Client: The target is a HEPN domain-containing protein from unclassified Methanosarcinaceae.

Target sequence: MGKNIKGQDLQSDFKPIHFLYISKYLFKVAQNDCPIPDSAYRSAISRAYYAAFLEARSYAANRMDFSSSKTGKDHTILANFYKKSKEHSVQDIGDYLFKLKKWRLISDYDIPAEYSVPIKEQAKDAILHSIQIFSKLRSMN

Starting binder: NEEELEEKENEIQDELSDAIDGLKGGEIDAKEAKKLLKKAAKLFKKIGSKDKIIKALIKILKSLIKKAQ

In silico complex, binder last:
Amino acid sequence: MGKNIKGQDLQSDFKPIHFLYISKYLFKVAQNDCPIPDSAYRSAISRAYYAAFLEARSYAANRMDFSSSKTGKDHTILANFYKKSKEHSVQDIGDYLFKLKKWRLISDYDIPAEYSVPIKEQAKDAILHSIQIFSKLRSMN
Amino acid sequence: NEEELEEKENEIQDELSDAIDGLKGGEIDAKEAKKLLKKAAKLFKKIGSKDKIIKALIKILKSLIKKAQ
């Protein structure tokens, strides 16, 4: 007996890690005959940041008494919340969130960068930092 | 001090990028975006920042407001 799809739960199946999967997918796409590889790399940076941000915010709210402002200010408030921890590994999450946020701003708004790191290398670094945040959050359990 | 300046710069960056996204997505109108821009630009000047990200975001938001009229 198949379940009736019409009665499907309206609750989203979304998880922050899905943005990291999309980030990795876009990174691969950019390398394989993509007609717009710069845009794919930029999108990978943005998705890598939002994956880490959403996961870190959820963890902080559920496990560390963080109060989300539910506004755009959460980006800085959350990163500072982690950075001000007494534990070095938790401080690293805050530092990584700040770095990712700046890369996302530069990529999303095409802001001139002071350094000349190729966009491919920036995207690779963003994905790696996002992965490290997920790993660090898991180890805090 | 330098840490306090950086924190205020980050907050201004968040406010400006949120305003840009909100105007593009229709969550706020040009009048509200203009109010947010004036507040952010005033604070940017007051703290004496030379942050290039903030300068770029101000320019972008000004352009979007002009288009939205």
């Amino acid at each position: 007996m198949g379940k009736n799809i019409k009665g499907q739960d309206l609750q989203s199946d979304f998880k922050p890690i899905h943005f990291l999967y999309i980030s990795k997918y876009l990174f691969k796409v950019a390398q394989n005959d993509c007609p717009i590889p710069d845009s794919a790399y930029r999108s990978a940076i943005s998705r890598a940041y939002y994956a880490a941000f959403l996961e870190a915010r959820s963890y902080a709210a559920n496990r560390m008494d963080f109060s989300s402002s539910k506004t755009g200010k959460d980006h800085t408030i959350l990163a500072n919340f982690y950075k001000k921890s007494k534990e070095h590994s938790v401080q690293d999450i805050g530092d990584y969130l700040f770095k990712l946020k700046k890369w996302r701003l530069i990529s999303d708004y095409d802001i001139p960068a002071e350094y000349s790191v190729p966009i491919k290398e920036q995207a690779k670094d963003a994905i790696l930092h996002s992965i490290q945040i997920f790993s660090k959050l898991r180890s805090m359990n | 001090n330098e840490e306090e300046l950086e924190e205020k710069e980050n907050e201004i960056q968040d406010e400006l990028s949120d305003a840009i996204d909100g105007l593009k997505g229709g969550e706020i109108d040009a009048k509200e975006a203009k109010k947010l821009l004036k507040k952010a630009a005033k604070l940017f000047k007051k703290i004496g920042s030379k942050d290039k990200i903030i300068k770029a975001l101000i320019k972008i938001l000004k352009s979007l407001i002009k288009k939205a009229q």

Consultant: All the structures and binding outcomes we discuss are computed predictions, not measurements.

Client: The first round is Glu7Gln, in the binder's first helix. What happens?

Consultant: Predicted binding is essentially unchanged. Glu7 rests against the target's Asn80 and forms a salt bridge with its Lys84, whereas the neutral glutamine hydrogen-bonds to Asn80. That salt bridge appears dispensable. The starting binder remains our working design.

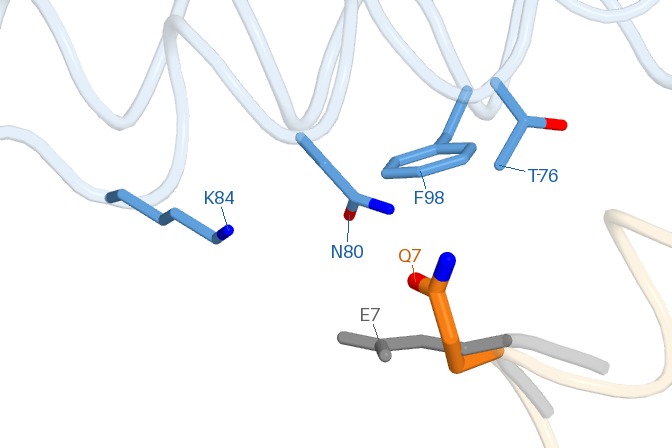
Glu7Gln near target Asn80 and Lys84, with the old side chain in gray, the new one in orange and target residues in blue. Only one of the repeated predictions is pictured each time, with dashes for its possible hydrogen bonds; the text follows the consensus of the predictions, so the two can differ.

Client: What about Asp14Glu, in the same helix?

Consultant: It is predicted to weaken binding sharply. Asp14 hydrogen-bonds to both the backbone and side chain of the target's Thr76 and pairs with the charge of its Lys101. With glutamate, the binder has no reliable placement on the target. The charge is preserved, so the extra carbon probably puts the carboxylate out of register with those partners.

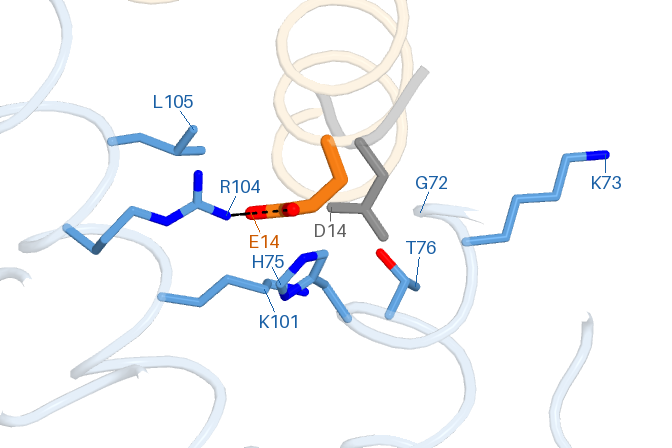
Asp14Glu with target His75, Thr76 and Lys101.

Client: And Gln13Phe, next door?

Consultant: This is predicted to weaken binding greatly. Gln13 hydrogen-bonds to the target's Lys101 while lying against its Leu105. A phenyl ring might suit the leucine, but it cannot replace the hydrogen bond and may be too bulky. No convincing complex emerges, and Gln13 stays.

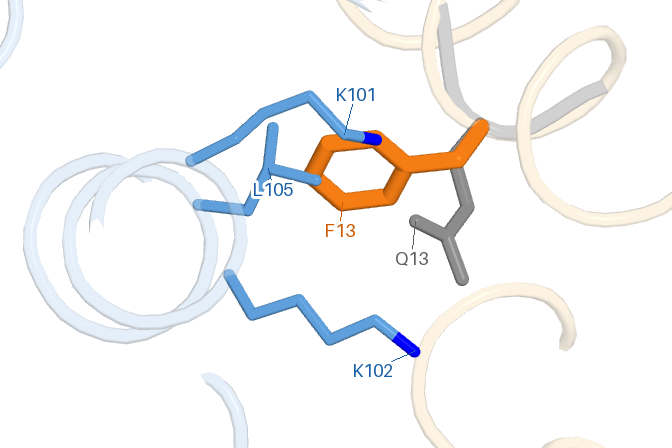
Gln13Phe, overlaid on the earlier design's pose, with target Lys101 and Leu105.

Client: How does Ala56Leu fare, over in the third helix?

Consultant: The mutation is predicted to weaken binding severely. Ala56 sits against Ile111 in a target loop, and with leucine the binder's position becomes uncertain. I infer that the surfaces are too close here for a larger side chain, even a hydrophobic one.

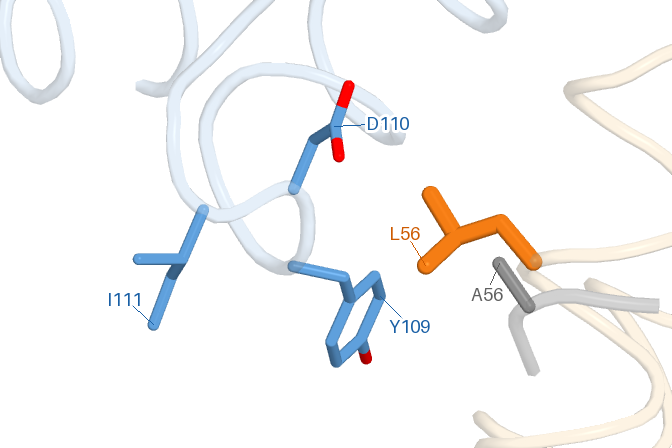
Ala56Leu with target Tyr109, Asp110 and Ile111.

Client: What does Asp14Thr do?

Consultant: It too is predicted to weaken binding drastically, leaving no dependable docking. Threonine can hydrogen-bond, but it is branched and has no charge to offer the target's Lys101. Taken with the glutamate result, this suggests that both the charge and the shape of aspartate matter.

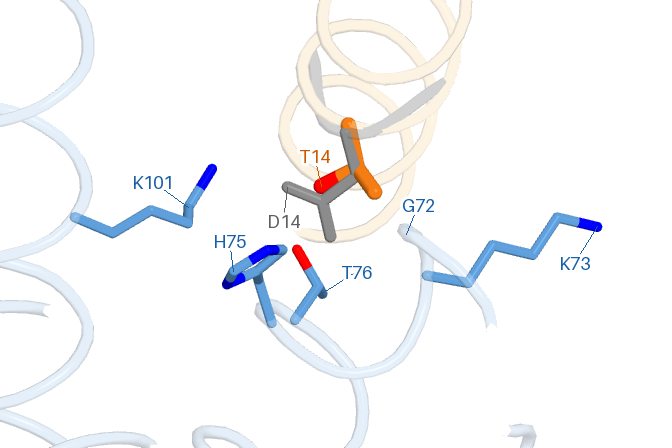
Asp14Thr, overlaid on the earlier design's pose, with target Thr76 and Lys101.

Client: Suppose Asn10Trp, Leu57Met and Ile60Arg come together?

Consultant: The combination is predicted to weaken binding. Asn10 has a backbone hydrogen bond with the target's Thr76 and nestles against that residue and Phe98. Leu57 contacts the target's Tyr109 and Ile111, while Ile60 only grazes Tyr109. The variant's placement is unreliable. Tryptophan's bulk or arginine's charge could be responsible, but I can't separate the mutations, and none is kept.

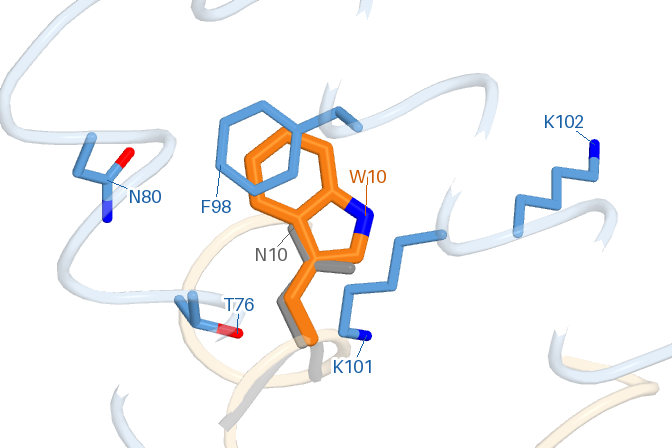
Asn10Trp with target Thr76, Phe98 and Lys101.

Client: How about Glu15His with Asp18Asn?

Consultant: The pair makes little difference to predicted binding. Glu15 lies against the target's Lys73 and forms a salt bridge with it, while histidine makes no lasting contact. Asn18 rests on the target's Gly72 just as Asp18 does. Neither negative charge seems essential, and the working design stands.

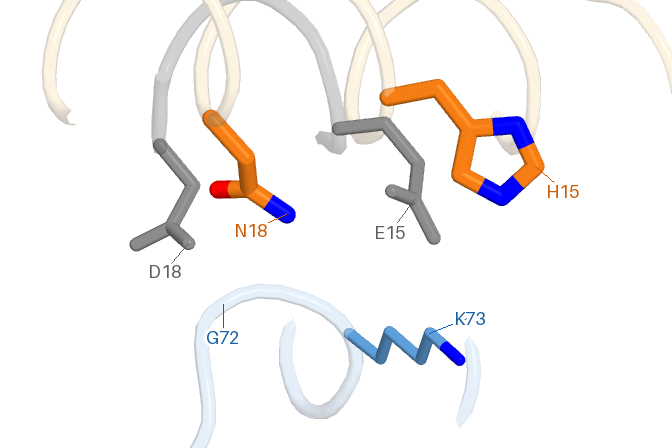
Asp18Asn and Glu15His with target Gly72 and Lys73.

Client: And Asp14Asn together with Glu15Asp?

Consultant: They are predicted to weaken binding steeply, and no clear binding arrangement remains. Asparagine keeps aspartate's shape but cannot form the salt bridge to the target's Lys101, and Asp15 has less reach toward its Lys73. The earlier rounds make position 14 the likelier cause, though this one doesn't isolate it.

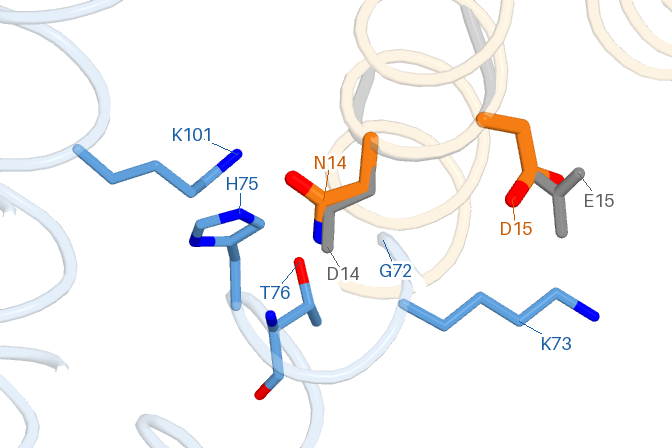
Asp14Asn and Glu15Asp, overlaid on the earlier design's pose, with target Lys73, Thr76 and Lys101.

Client: What comes of Glu11Val and Ser17Ile?

Consultant: Together they are predicted to weaken binding substantially. Glu11 only brushes the target's Thr76, and Ser17 sits against its Tyr109. The variant has no trustworthy position on the target. Both new residues branch close to the backbone, which helices tend to disfavor, and isoleucine may also crowd the tyrosine. Either mutation could be responsible.

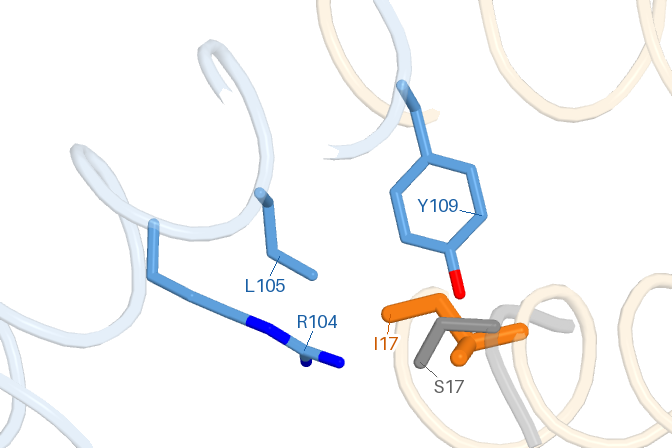
Ser17Ile with target Arg104, Leu105 and Tyr109.

Client: What if Glu7Gln is paired with Ser17Gln?

Consultant: That is predicted to weaken binding, despite added contacts. Gln7 again hydrogen-bonds to the target's Asn80. Gln17 retains serine's contact with target Tyr109, reaches Leu105, and hydrogen-bonds to His75 and Arg104. The binder's Asp18 also gains a hydrogen bond to the backbone of target Gly72, and its Ile60 settles against Tyr109.

Since Glu7Gln alone changes little, Gln17 is the likely cause. The contacts don't explain the loss, though burying a larger polar group may cost more than its bonds return. We keep neither mutation.

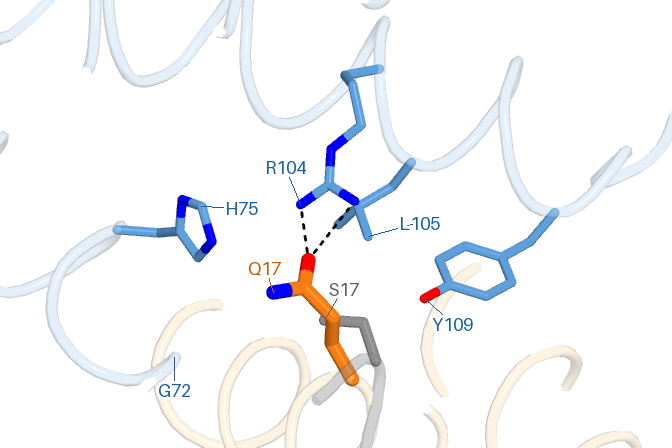
Ser17Gln with target His75, Arg104, Leu105 and Tyr109.

Client: And Ser17Tyr with Asp18Gln?

Consultant: This pair is predicted to weaken binding heavily. Both side chains grow, where Ser17 meets the target's Tyr109 and Asp18 meets its Gly72, and the model cannot place the binder with any certainty. Limited room at position 17 would fit the isoleucine and glutamine results, but Gln18 may contribute.

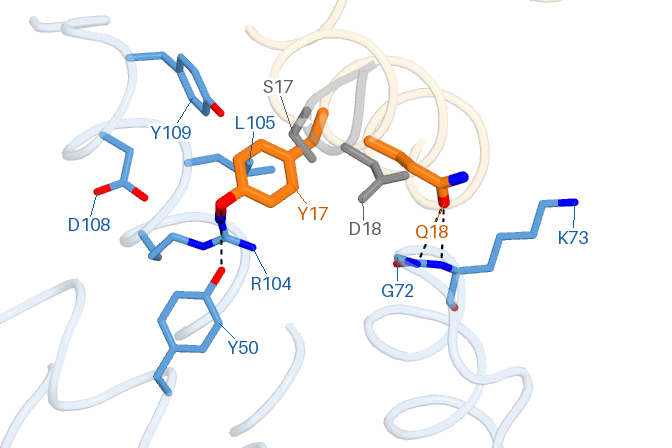
Ser17Tyr and Asp18Gln with target Gly72, Arg104 and Tyr109.

Client: What does Glu11Met do by itself?

Consultant: It is predicted to strengthen binding. Where glutamate only skims the target's Thr76, methionine lies against both Thr76 and Lys73. Its flexible, nonpolar chain plausibly suits threonine's methyl group and lysine's hydrocarbon stem. The binder's Ile60 also comes to rest on target Tyr109. This variant becomes the working design.

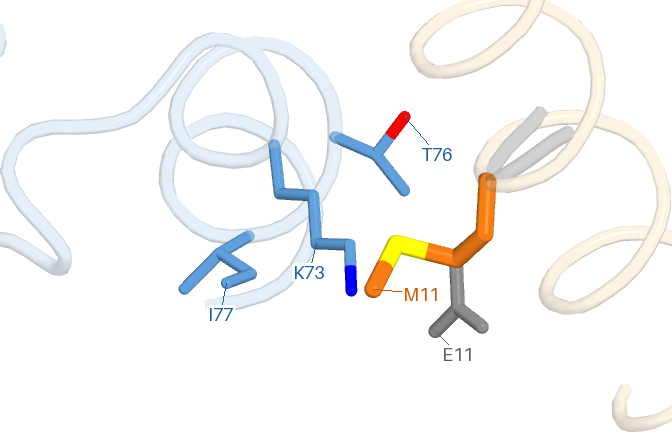
Glu11Met with target Lys73, Thr76 and Ile77.

Client: On that background, what about Glu7Val and Ser17Ala?

Consultant: They are predicted to strengthen binding greatly, and both carry forward. In the working design, Glu7 makes only glancing contact with the target's Thr76 and Asn80, and valine does the same. Ala17 stays against target Tyr109, although the backbone hydrogen bond seen with serine disappears. Meanwhile, the binder's Asn10 gains a hydrogen bond to target Lys101.

Alanine favors helices and has no hydroxyl to bury, which may help in a tight spot. The contacts explain little of so large a gain, however, and neither mutation can take sole credit.

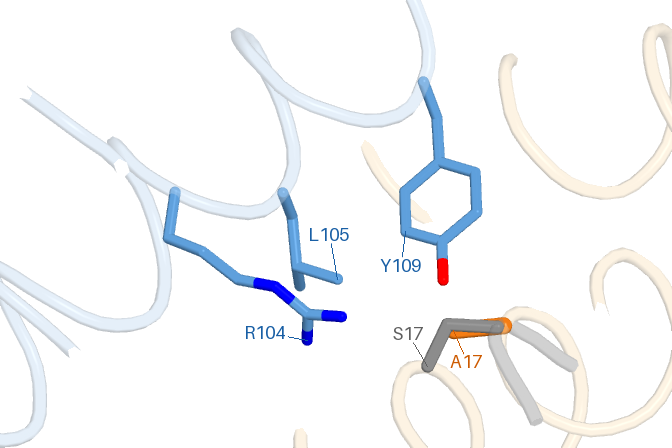
Ser17Ala with target Arg104, Leu105 and Tyr109.

Client: How do Leu43Glu and Ala56Ser turn out?

Consultant: Predicted binding stays about level. Position 43, in the second helix, makes no sustained target contact with either residue. Ser56 touches the target's Ile111 as alanine does, and the binder's Asp14 picks up contact with target Gly72 and Lys73. Given the leucine result, small size seems to matter more than polarity at 56. Neither mutation is adopted.

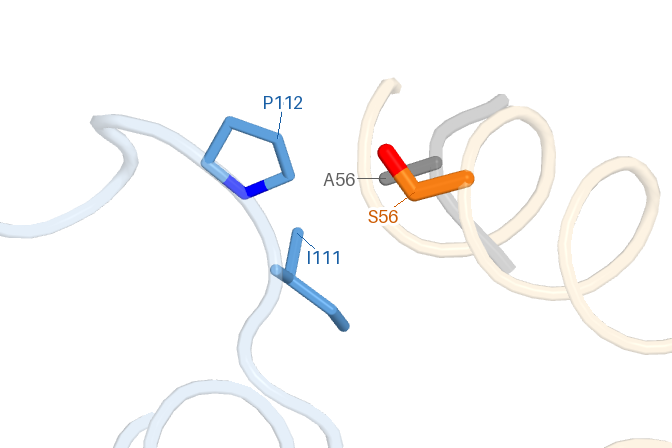
Ala56Ser with target Ile111 and Pro112.

Client: And Glu15Pro with Leu57Val?

Consultant: The two are predicted to weaken binding dramatically, with no credible complex. Proline removes the salt bridge to the target's Lys73, but so does histidine, so distortion of the main binding helix is a better suspect. Valine may also fall short of target Tyr109 and Ile111, which Leu57 spans. Their effects can't be separated.

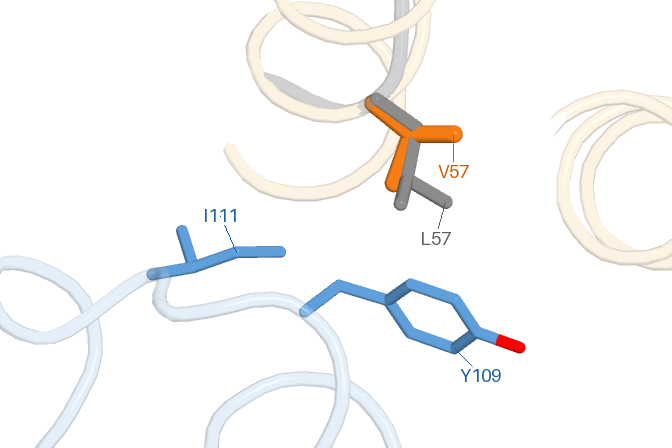
Leu57Val, overlaid on the earlier design's pose, with target Tyr109 and Ile111.

Client: What about Glu6Gln, Met11Leu and Glu15Arg together?

Consultant: This set is predicted to strengthen binding and becomes the working design. Gln6 lightly touches the target's Phe98, where glutamate has no regular contact. Leu11 preserves methionine's contacts with target Lys73 and Thr76. Arg15 gives up the salt bridge to Lys73 and finds no stable partner. Elsewhere, the binder's Val7 now rests on target Asn80, and its Asp14 on target Gly72.

The helix may be seated more snugly, but I can't say which mutation is responsible.

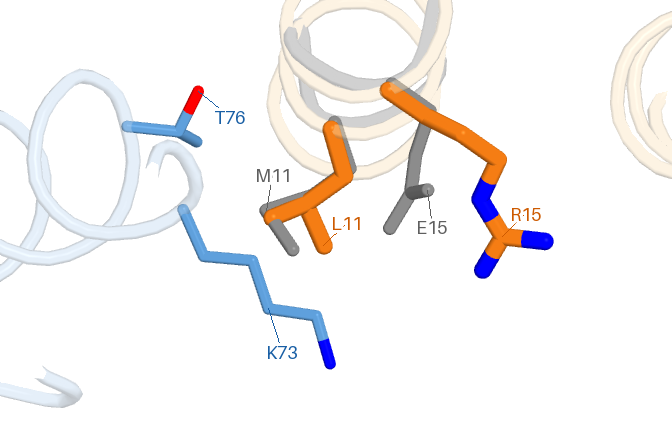
Met11Leu and Glu15Arg with target Lys73 and Thr76.

Client: What happens with Leu57Glu alone?

Consultant: It is predicted to weaken binding severely, and the docking becomes unreliable. Leucine offers a hydrophobic surface to the target's Tyr109 and Ile111. A carboxylate there would probably have to shed water with little compensation, so we retain Leu57.

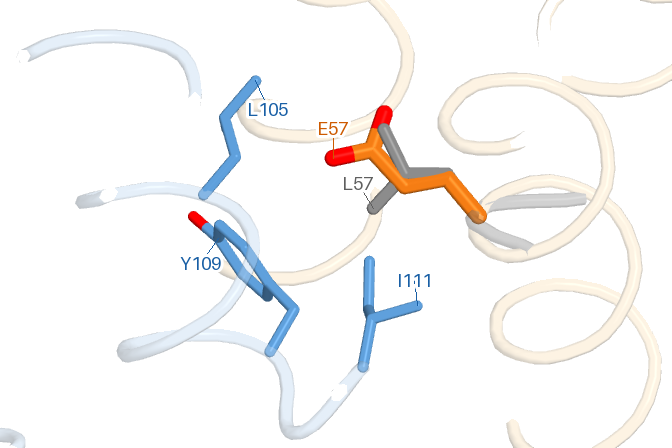
Leu57Glu, overlaid on the earlier design's pose, with target Leu105, Tyr109 and Ile111.

Client: And Lys8Asp, in the first helix?

Consultant: That is predicted to weaken binding sharply, with no well-defined complex. Lys8 has no persistent target contact, so the interface doesn't explain it. Perhaps aspartate, a poor helix former, destabilizes an already acidic stretch of the binder. Lys8 stays.

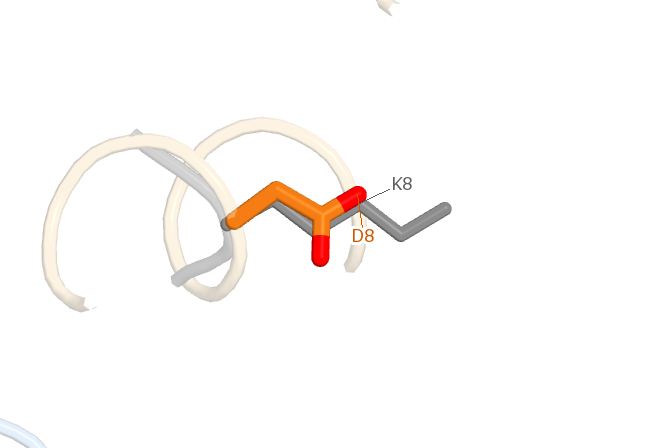
Lys8Asp, overlaid on the earlier design's pose, with no target residue close enough to be drawn.

Client: How does Leu11Arg compare with the working design?

Consultant: It is predicted to weaken binding greatly. Arginine still touches the target's Thr76 but loses leucine's contact with Lys73, possibly because the positive charges repel. Binder Val7 also loses contact with target Asn80, as does binder Asp14 with target Gly72. Leucine stays.

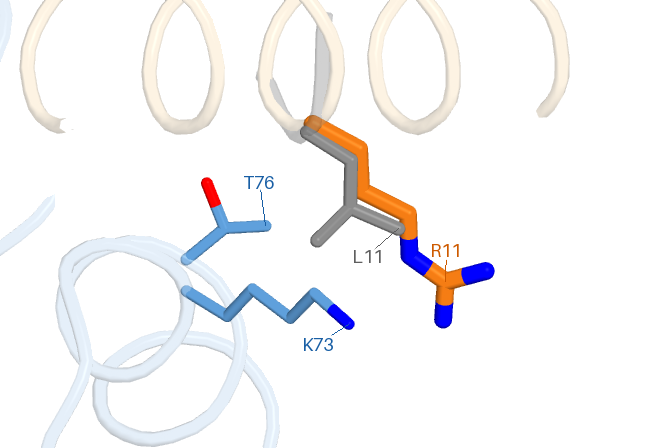
Leu11Arg with target Lys73 and Thr76.

Client: Which design comes out best overall?

Consultant: The one carrying Glu6Gln, Glu7Val, Glu11Leu, Glu15Arg and Ser17Ala. It is predicted to bind far more strongly than the starting binder, with a confidently modelled interface.

Final sequence: NEEELQVKENLIQDRLADAIDGLKGGEIDAKEAKKLLKKAAKLFKKIGSKDKIIKALIKILKSLIKKAQ

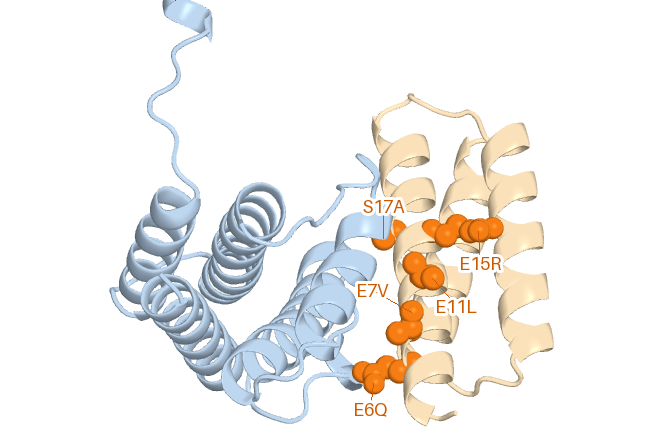
The whole final complex, with the target in pale blue, the binder in pale orange and side chains that differ from the start as orange spheres.

Client: So what does this target want from a binder?

Consultant: The predictions favor a precise polar center on the first helix. Binder Asp14 engages the target's Thr76 and Lys101, and no tested replacement holds up. Binder Asn10 and Gln13 also hydrogen-bond to Lys101, while resting on target Phe98 and Leu105, respectively.

Around that center, the predictions favor nonpolar contact: leucine or methionine at binder position 11, against target Lys73 and Thr76, and Leu57, against target Tyr109 and Ile111. The binder's Ile20, Asp21 and Ile60 also gather around Tyr109, with Asp21 hydrogen-bonding to it, while its Lys52 and Ile53 meet target Glu114. Those supporting positions have no isolated test.

Small side chains look best at 17, where alanine faces target Tyr109, and at 56, where alanine or serine fits against target Ile111. The salt bridges from binder positions 7 and 15 appear optional.

The predictions argue against bulk at 17 or 56, phenylalanine at 13, arginine at 11, glutamate at 57 and any change to Asp14. They also suggest caution with residues that could destabilize the first helix, such as aspartate at 8 or proline at 15, even where the side chain contributes little at the interface.